Reading a Minibinder's Interface with a Nostoc AbfB Domain

The starting design is a 75-residue helical minibinder that lays its first two helices against an AbfB domain-containing protein from Nostoc. All structures and binding effects here are computed predictions, not laboratory measurements.

Target sequence: MRAFNFPNFYVRHRNFLGEISSLSSSLDRADARFTVRSGLASSNCVSFESSNFPGYYLRHQSSRIRLNLNDNTNLFKDDATFCIKPGLASSTNVSFRSYNFPTYYMRHRNGELYIDPYSTNSLFLNDATFILVAPFIP

Starting binder: DPELKRLKRMFSNFKELVKELAEEGNVKDIKEYYGETQFALENEKKANKDPEMKKAYDKVIAEMKKIFEAVMKSQ

Predicted starting complex, target first:
């Protein structure tokens, strides 16, 4: 997953927090590798499992995107479920709407990942648009 | 046992990635990855109430420490 408005920057985890950054090492590439799973709370949506931390998923908590172990609670499943939508700044790309906060979208701010409420602000629309790619393409 | 299988996958991933980072000479990333993985497994161990799983965590944590120390000496 790449940021639409910063296409050299990838969605990755670092210290159990979601961020975007450029990839320069084997660790960076491993941290950017996610398996797209059927949504833990809804099969109509998706969840993102870390490849290098099996059983750990991207989830929101206090609006911050984090990487945490799935504890099988309904709260975790809800927080870790995102519904793929046409990209808010580019309809050929994607945005990720929160399942349990359906007016909120995953977006980057200062390199960090959050969920924030939908806004017509151009910066928000661009920050919430991502390019789907295989995180490991030689 | 799914939890034991997942723990073994964590350990296998750790061994493989540390080897790659060592070949790159990337000491900072080896330390970062070790710190993150140790933190994750200690927290998982603390939350697990099964004594046999706690033993499995202890074994993996000890083996990871040995690998980390050996790799750091080779850098």
């Amino acid at each position: 997953m790449r940021a639409f408005n910063f296409p050299n920057f990838y969605v990755r985890h670092r210290n159990f927090l979601g961020e975007i950054s450029s990839l320069s090492s084997s660790l960076d590439r491993a941290d950017a590798r996610f398996t797209v799973r059927s949504g833990l709370a809804s099969s109509n949506c998706v969840s993102f499992e870390s490849s290098n931390f099996p059983g750990y998923y991207l989830r929101h908590q206090s609006s911050r995107i984090r990487l945490n172990l799935n504890d099988n609670t309904n709260l975790f499943k809800d927080d870790a479920t995102f519904c793929i939508k046409p990209g808010l700044a580019s309809s050929t790309n994607v945005s990720f709407r929160s399942y349990n906060f359906p007016t909120y979208y995953m977006r980057h701010r200062n390199g960090e990942l959050y969920i924030d409420p939908y806004s017509t602000n151009s910066l928000f629309l661009n920050d919430a648009t991502f390019i789907l790619v295989a995180p490991f393409i030689p | 046992d799914p939890e034991l299988k997942r723990l073994k996958r964590m350990f296998s991933n750790f061994k493989e990635l540390v080897k790659e980072l060592a070949e790159e000479g990337n000491v900072k990333d080896i330390k970062e990855y070790y710190g993150e993985t140790q933190f994750a497994l200690e927290n998982e161990k603390k939350a697990n109430k099964d004594p046999e799983m706690k033993k499995a965590y202890d074994k993996v944590i000890a083996e990871m420490k040995k690998i980390f120390e050996a790799v750091m000496k080779s850098q």

On helix 1, the binder's R6, R9 and M10 gather around the target's P54, while N13 hydrogen-bonds to the backbone of target S51. Binder L17, L21 and E24 meet a target helix bearing S26, L27, R29 and A30. On helix 2, binder Y33, F39 and A40 cover the target's L27, F53 and F16, with D29, E32, E36 and E44 adding polar contacts. Each design below swaps binder residues in the running best, initially this starting design.

Problem: How is predicted binding affected by L21H?

Solution: Very negatively. In helix 1, L21 rests against the target's S26 and L27. With histidine, no reliable bound arrangement emerges. A polar ring is probably a poor partner for that target leucine. The swap is dropped.

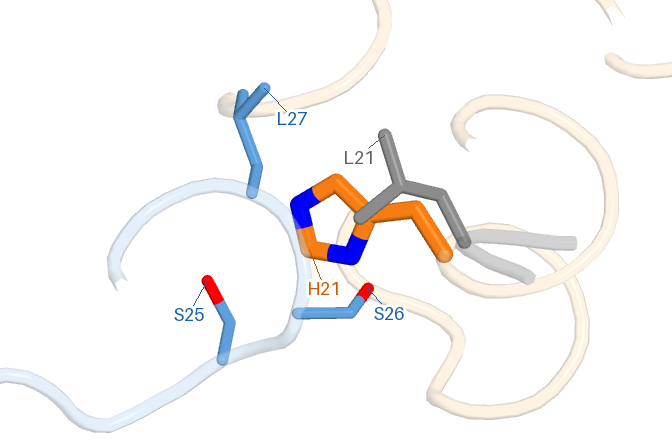
L21H beside target S25, S26 and L27, with the old side chain gray, the new one orange and target residues blue. Throughout, dashed lines are the polar contacts of just the one model drawn; only those that persist from model to model count as bonds in the text.

Problem: Where should the L17P and E44S design rank against the running best in predicted binding?

Solution: Far below it. L17 lies against the target's S26, L27 and A30, while E44 hydrogen-bonds to target Y56 and leans on Y56 and L69. The new complex cannot be placed with confidence. Proline may disrupt helix 1 and serine may be too short, but their effects cannot be separated. Neither is kept.

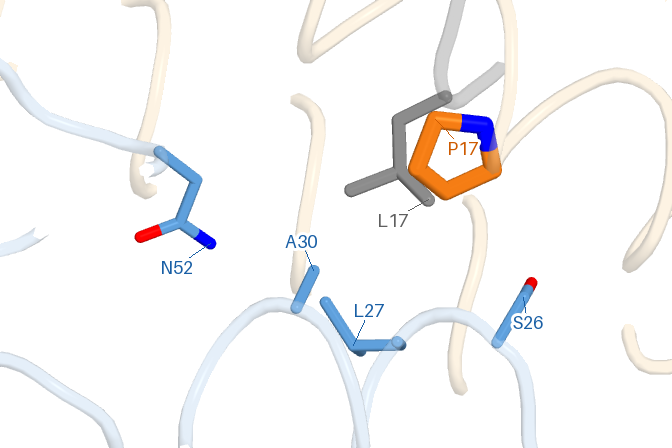
L17P with target S26, L27, A30 and N52.

Problem: Consider Y33K with E44K. Does the pair raise, lower or preserve predicted binding?

Solution: It lowers it sharply. Binder K33 keeps the tyrosine's contact with target L27 and forms a salt bridge with target D31, but loses F53. Binder K44 trades a hydrogen bond to target Y56 for one to the backbone of P54. Meanwhile, binder R6 and N13 lose their hydrogen bonds to the target backbone. The new contacts apparently cannot repay these losses, and both swaps are dropped.

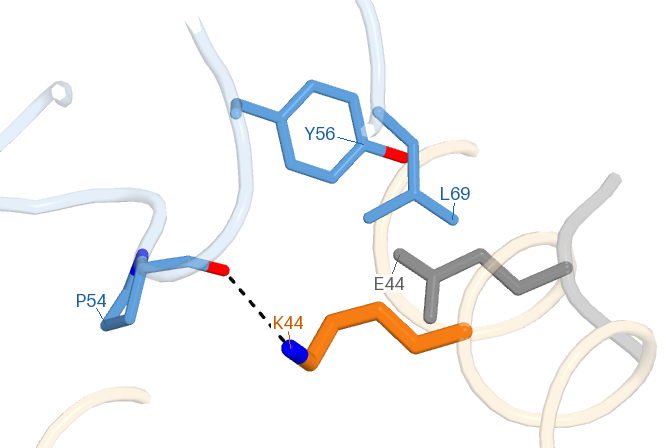
E44K with target P54, Y56 and L69.

Problem: What is the net effect on predicted binding of A40L with E44V?

Solution: A large loss, with no dependable docking. Binder A40 sits against the target's F16 and F53, where leucine may not fit, and valine cannot make E44's hydrogen bond to target Y56. Either could be responsible, and neither stays.

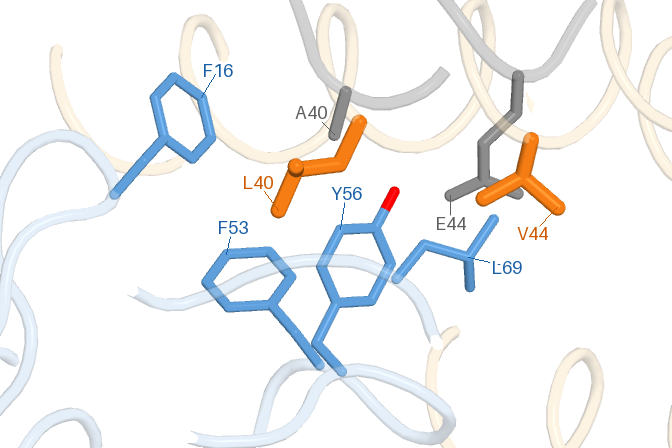
A40L and E44V with target F16, F53, Y56 and L69.

Problem: How does L17W affect modelled binding?

Solution: Very negatively. Tryptophan keeps leucine's contacts with target S26 and A30 but loses L27. Binder E20 gains a hydrogen bond to target S26, yet binder L21 leaves that serine and E24 loses its salt bridge to target R29. The bulky ring seems to unsettle its neighbours, so L17 remains.

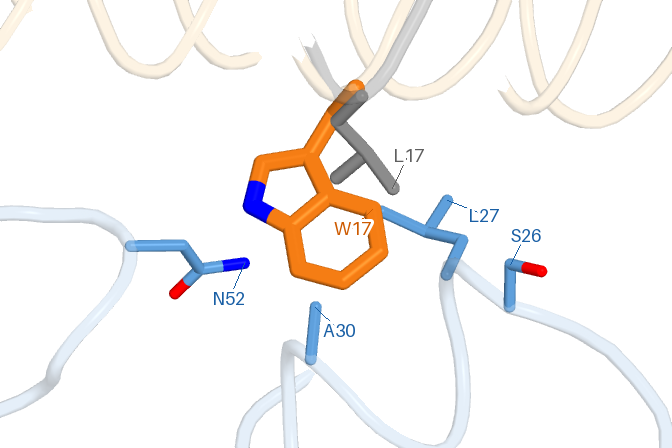
L17W with target S26, L27, A30 and N52.

Problem: How should D29L be ranked against the running best in predicted binding?

Solution: Below it. In helix 2, leucine keeps contact with target L27 and removes a like charge near target D28, but gives up the hydrogen bond to target S25. Binder E32 also loses its salt bridge to target R14, and binder L21 slips off target S26. These knock-on losses may be the real cost. D29 stays.

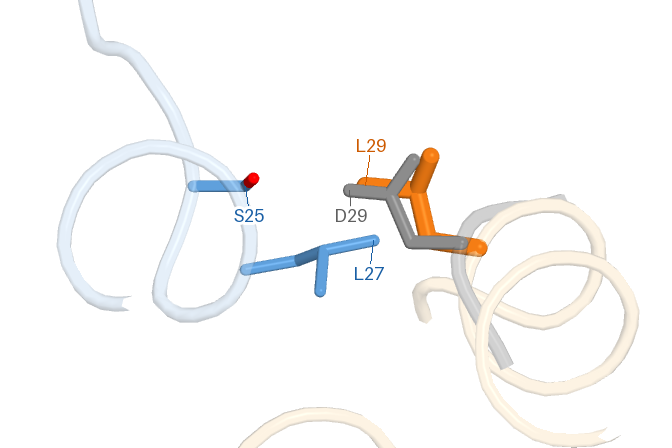
D29L with target S25 and L27.

Problem: Consider L17H. Is binding expected to rise, fall or hold?

Solution: It falls, though less than with tryptophan. Of leucine's partners on the target, histidine retains only A30, and binder L21 again loses target S26. A flexible, nonpolar side chain seems to fit here better than a rigid ring. The swap is dropped.

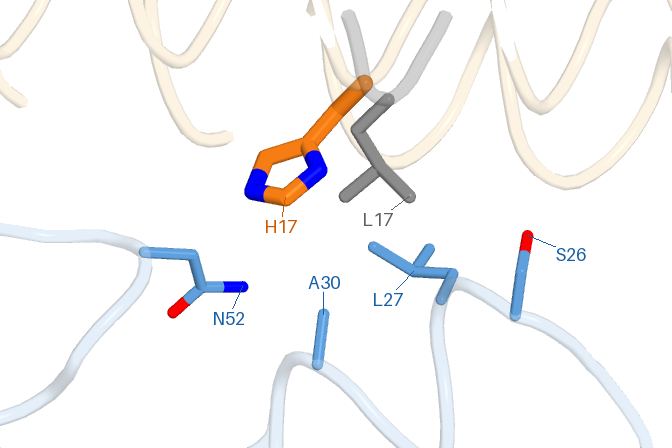
L17H with target S26, L27, A30 and N52.

Problem: What net effect does N26G have on predicted binding?

Solution: A net gain, and this becomes the running best. Binder N26, in the loop between helices 1 and 2, only grazes target S25, and glycine makes no lasting contact. The contacts do not explain the gain, though glycine may ease the turn.

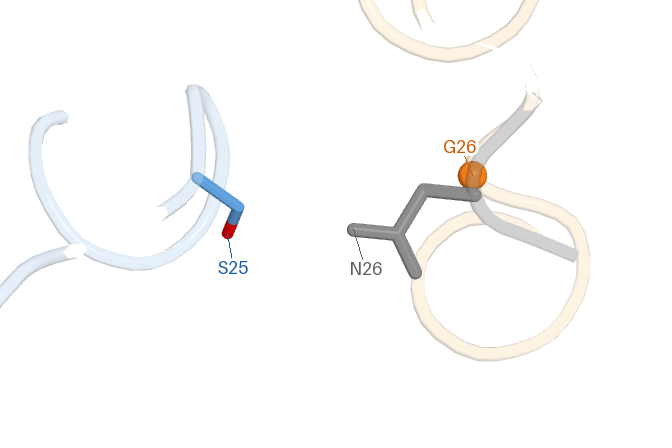
N26G beside target S25.

Problem: How is predicted binding affected by E20S with A40V?

Solution: Very negatively, and no convincing complex forms. Binder E20 only brushes target S26, whereas A40 lies directly against target F16 and F53. Valine is bulkier than alanine and less suited to a helix, making it the likelier cause, though it is not tested alone. Both are dropped.

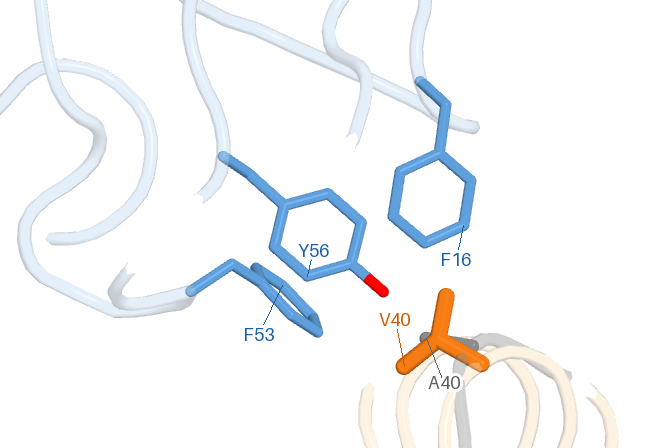
A40V with target F16, F53 and Y56.

Problem: Where does D29H rank against the running best in computed binding?

Solution: About level, so D29 stays. Histidine loses the hydrogen bond to target S25 but rests against both S25 and L27, so that bond appears dispensable. Unlike leucine here, histidine spares the salt bridge between binder E32 and target R14, which may explain the difference.

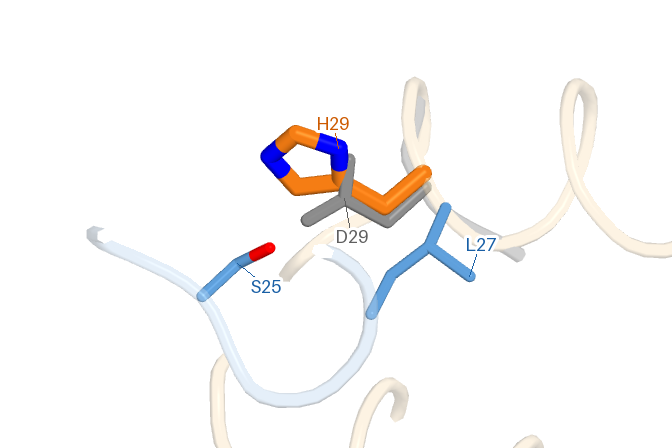
D29H with target S25 and L27.

Problem: Consider N13I. Does it raise, lower or preserve predicted binding?

Solution: It raises it, and the swap joins N26G in the running best. On helix 1, asparagine's hydrogen bond to the backbone of target S51 gives way to isoleucine's contact with target N52 and P54. Covering the nonpolar proline ring plausibly pays more than a bond that water can also supply.

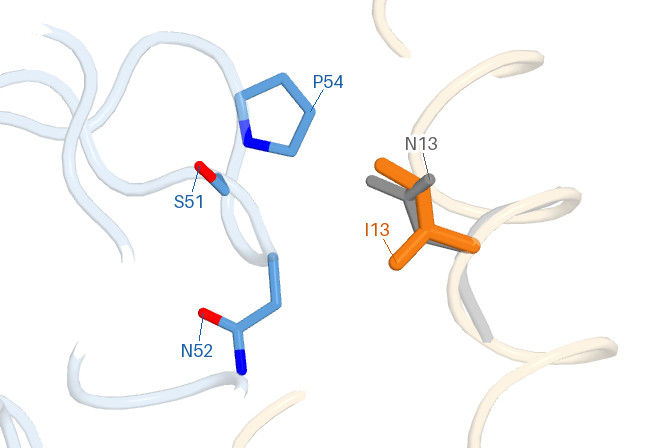
N13I with target S51, N52 and P54.

Problem: What is the net effect of E44I on modelled binding?

Solution: A large loss, so E44 remains. Isoleucine still touches target Y56 and L69 but cannot hydrogen-bond to the tyrosine. Binder R6 also loses its bond to the backbone of target P54. Because this swap comes alone, it suggests that nonpolar contact cannot replace glutamate's polar head here.

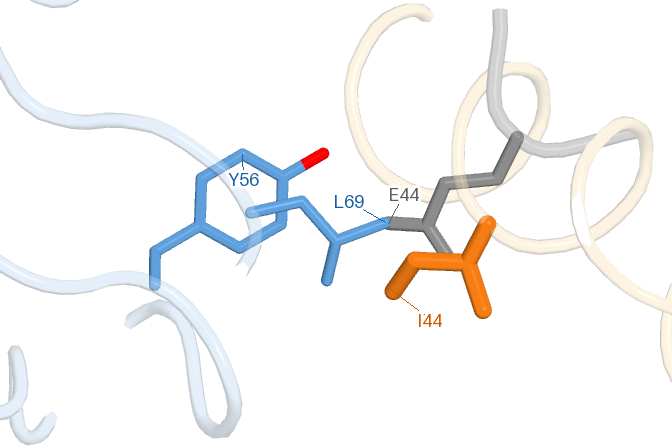
E44I with target Y56 and L69.

Problem: How do R9A and L17Y together affect predicted binding?

Solution: Very negatively. Alanine removes a positive charge near target R37 but scarcely reaches target P54, which arginine covered. Binder Y17 keeps target A30 and trades S26 for N52. The result fits the other rings tried at 17, although R9A may contribute. Neither is kept.

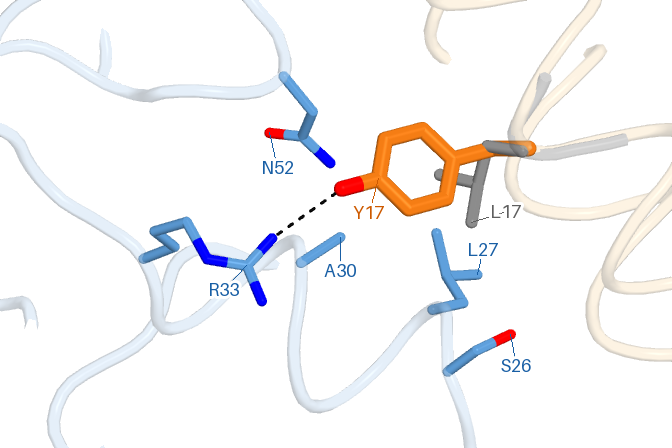
L17Y with target S26, L27, A30, R33 and N52.

Problem: How should R6K with E36D be ranked against the running best in predicted binding?

Solution: Far below it. Binder K6 loses arginine's backbone hydrogen bond and contact with target P54, merely skimming G55. Binder D36 keeps target F16 but loses glutamate's hydrogen bond to the backbone of N15. Binder E32's salt bridge to target R14 also goes. Both swaps preserve charge, so reach and shape probably matter. Both are dropped.

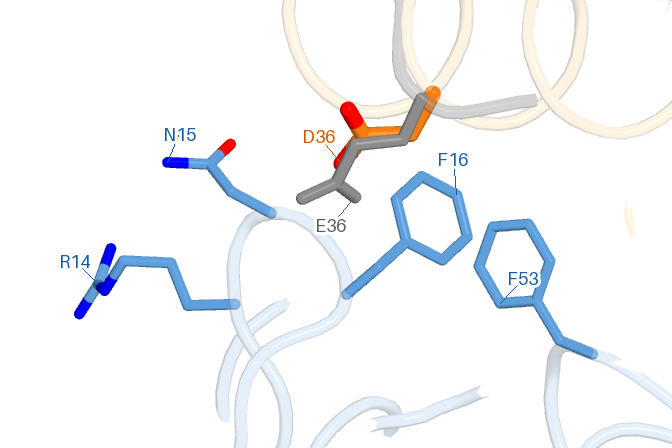
E36D with target R14, N15, F16 and F53.

Problem: Consider R6Q with I13K. Is binding predicted to rise, fall or hold?

Solution: It falls steeply. Binder Q6 keeps the backbone hydrogen bond to target P54 but shifts its packing from P54 to L69. Binder K13 touches target N52 and P54, as isoleucine did. Binder R9 gains a salt bridge to target E49, while L17 loses target S26. These modest changes do not clearly explain the drop, though lysine's charge may be unwelcome beside the proline. Neither swap stays.

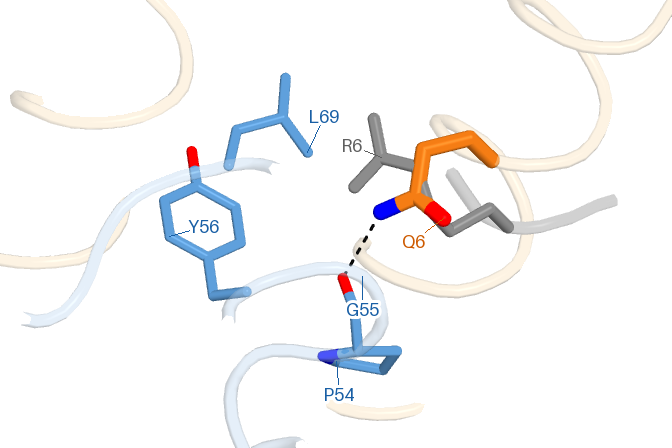
R6Q with target P54, G55, Y56 and L69.

Problem: What net effect do E20L and F68Y have on predicted binding?

Solution: A net gain, and both enter the running best. Binder E20, by now resting on target S26, becomes a leucine that hardly reaches it. Position 68, on helix 3, makes no persistent target contact as either residue. The contacts leave the gain unexplained, and neither swap can be credited alone.

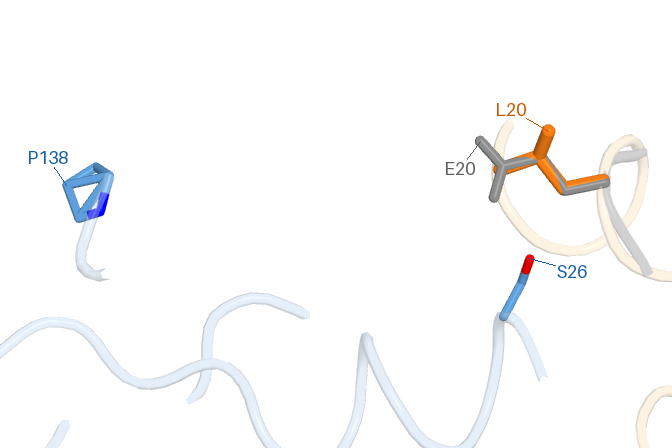
E20L with target S26 and P138.

The best design overall carries N13I, E20L, N26G and F68Y. It is predicted to bind far better than the starting design, with a confidently modelled interface.

Final binder: DPELKRLKRMFSIFKELVKLLAEEGGVKDIKEYYGETQFALENEKKANKDPEMKKAYDKVIAEMKKIYEAVMKSQ

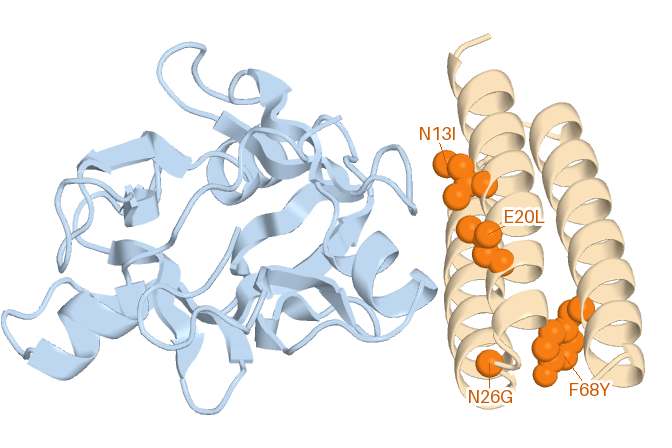
The final complex, with the target pale blue, the binder pale orange and side chains that differ from the start as orange spheres.

For this target, the predictions favor nonpolar cover over two neighbouring patches. Around the target's P54, F53 and F16, that means isoleucine at binder position 13, alongside the retained M10, Y33, F39 and a small A40. Against the target helix bearing S26, L27 and A30, it means leucines at binder positions 17 and 21.

They also favor keeping polar side chains with enough reach, most clearly binder E44 for target Y56. The best design also retains binder R6 for the backbone of target P54, E36 for the backbone of N15, and E24 and E32 for R29 and R14. Binder position 29 accepts aspartate or histidine better than leucine. Away from the main contacts, glycine at 26 and the L20 and Y68 pair are favored.

The predictions argue against rings at binder position 17, histidine at 21 and replacing E44. On evidence from paired swaps only, they also counsel against enlarging A40, shortening E36, replacing R6 or R9, and putting lysine at 13 or 33.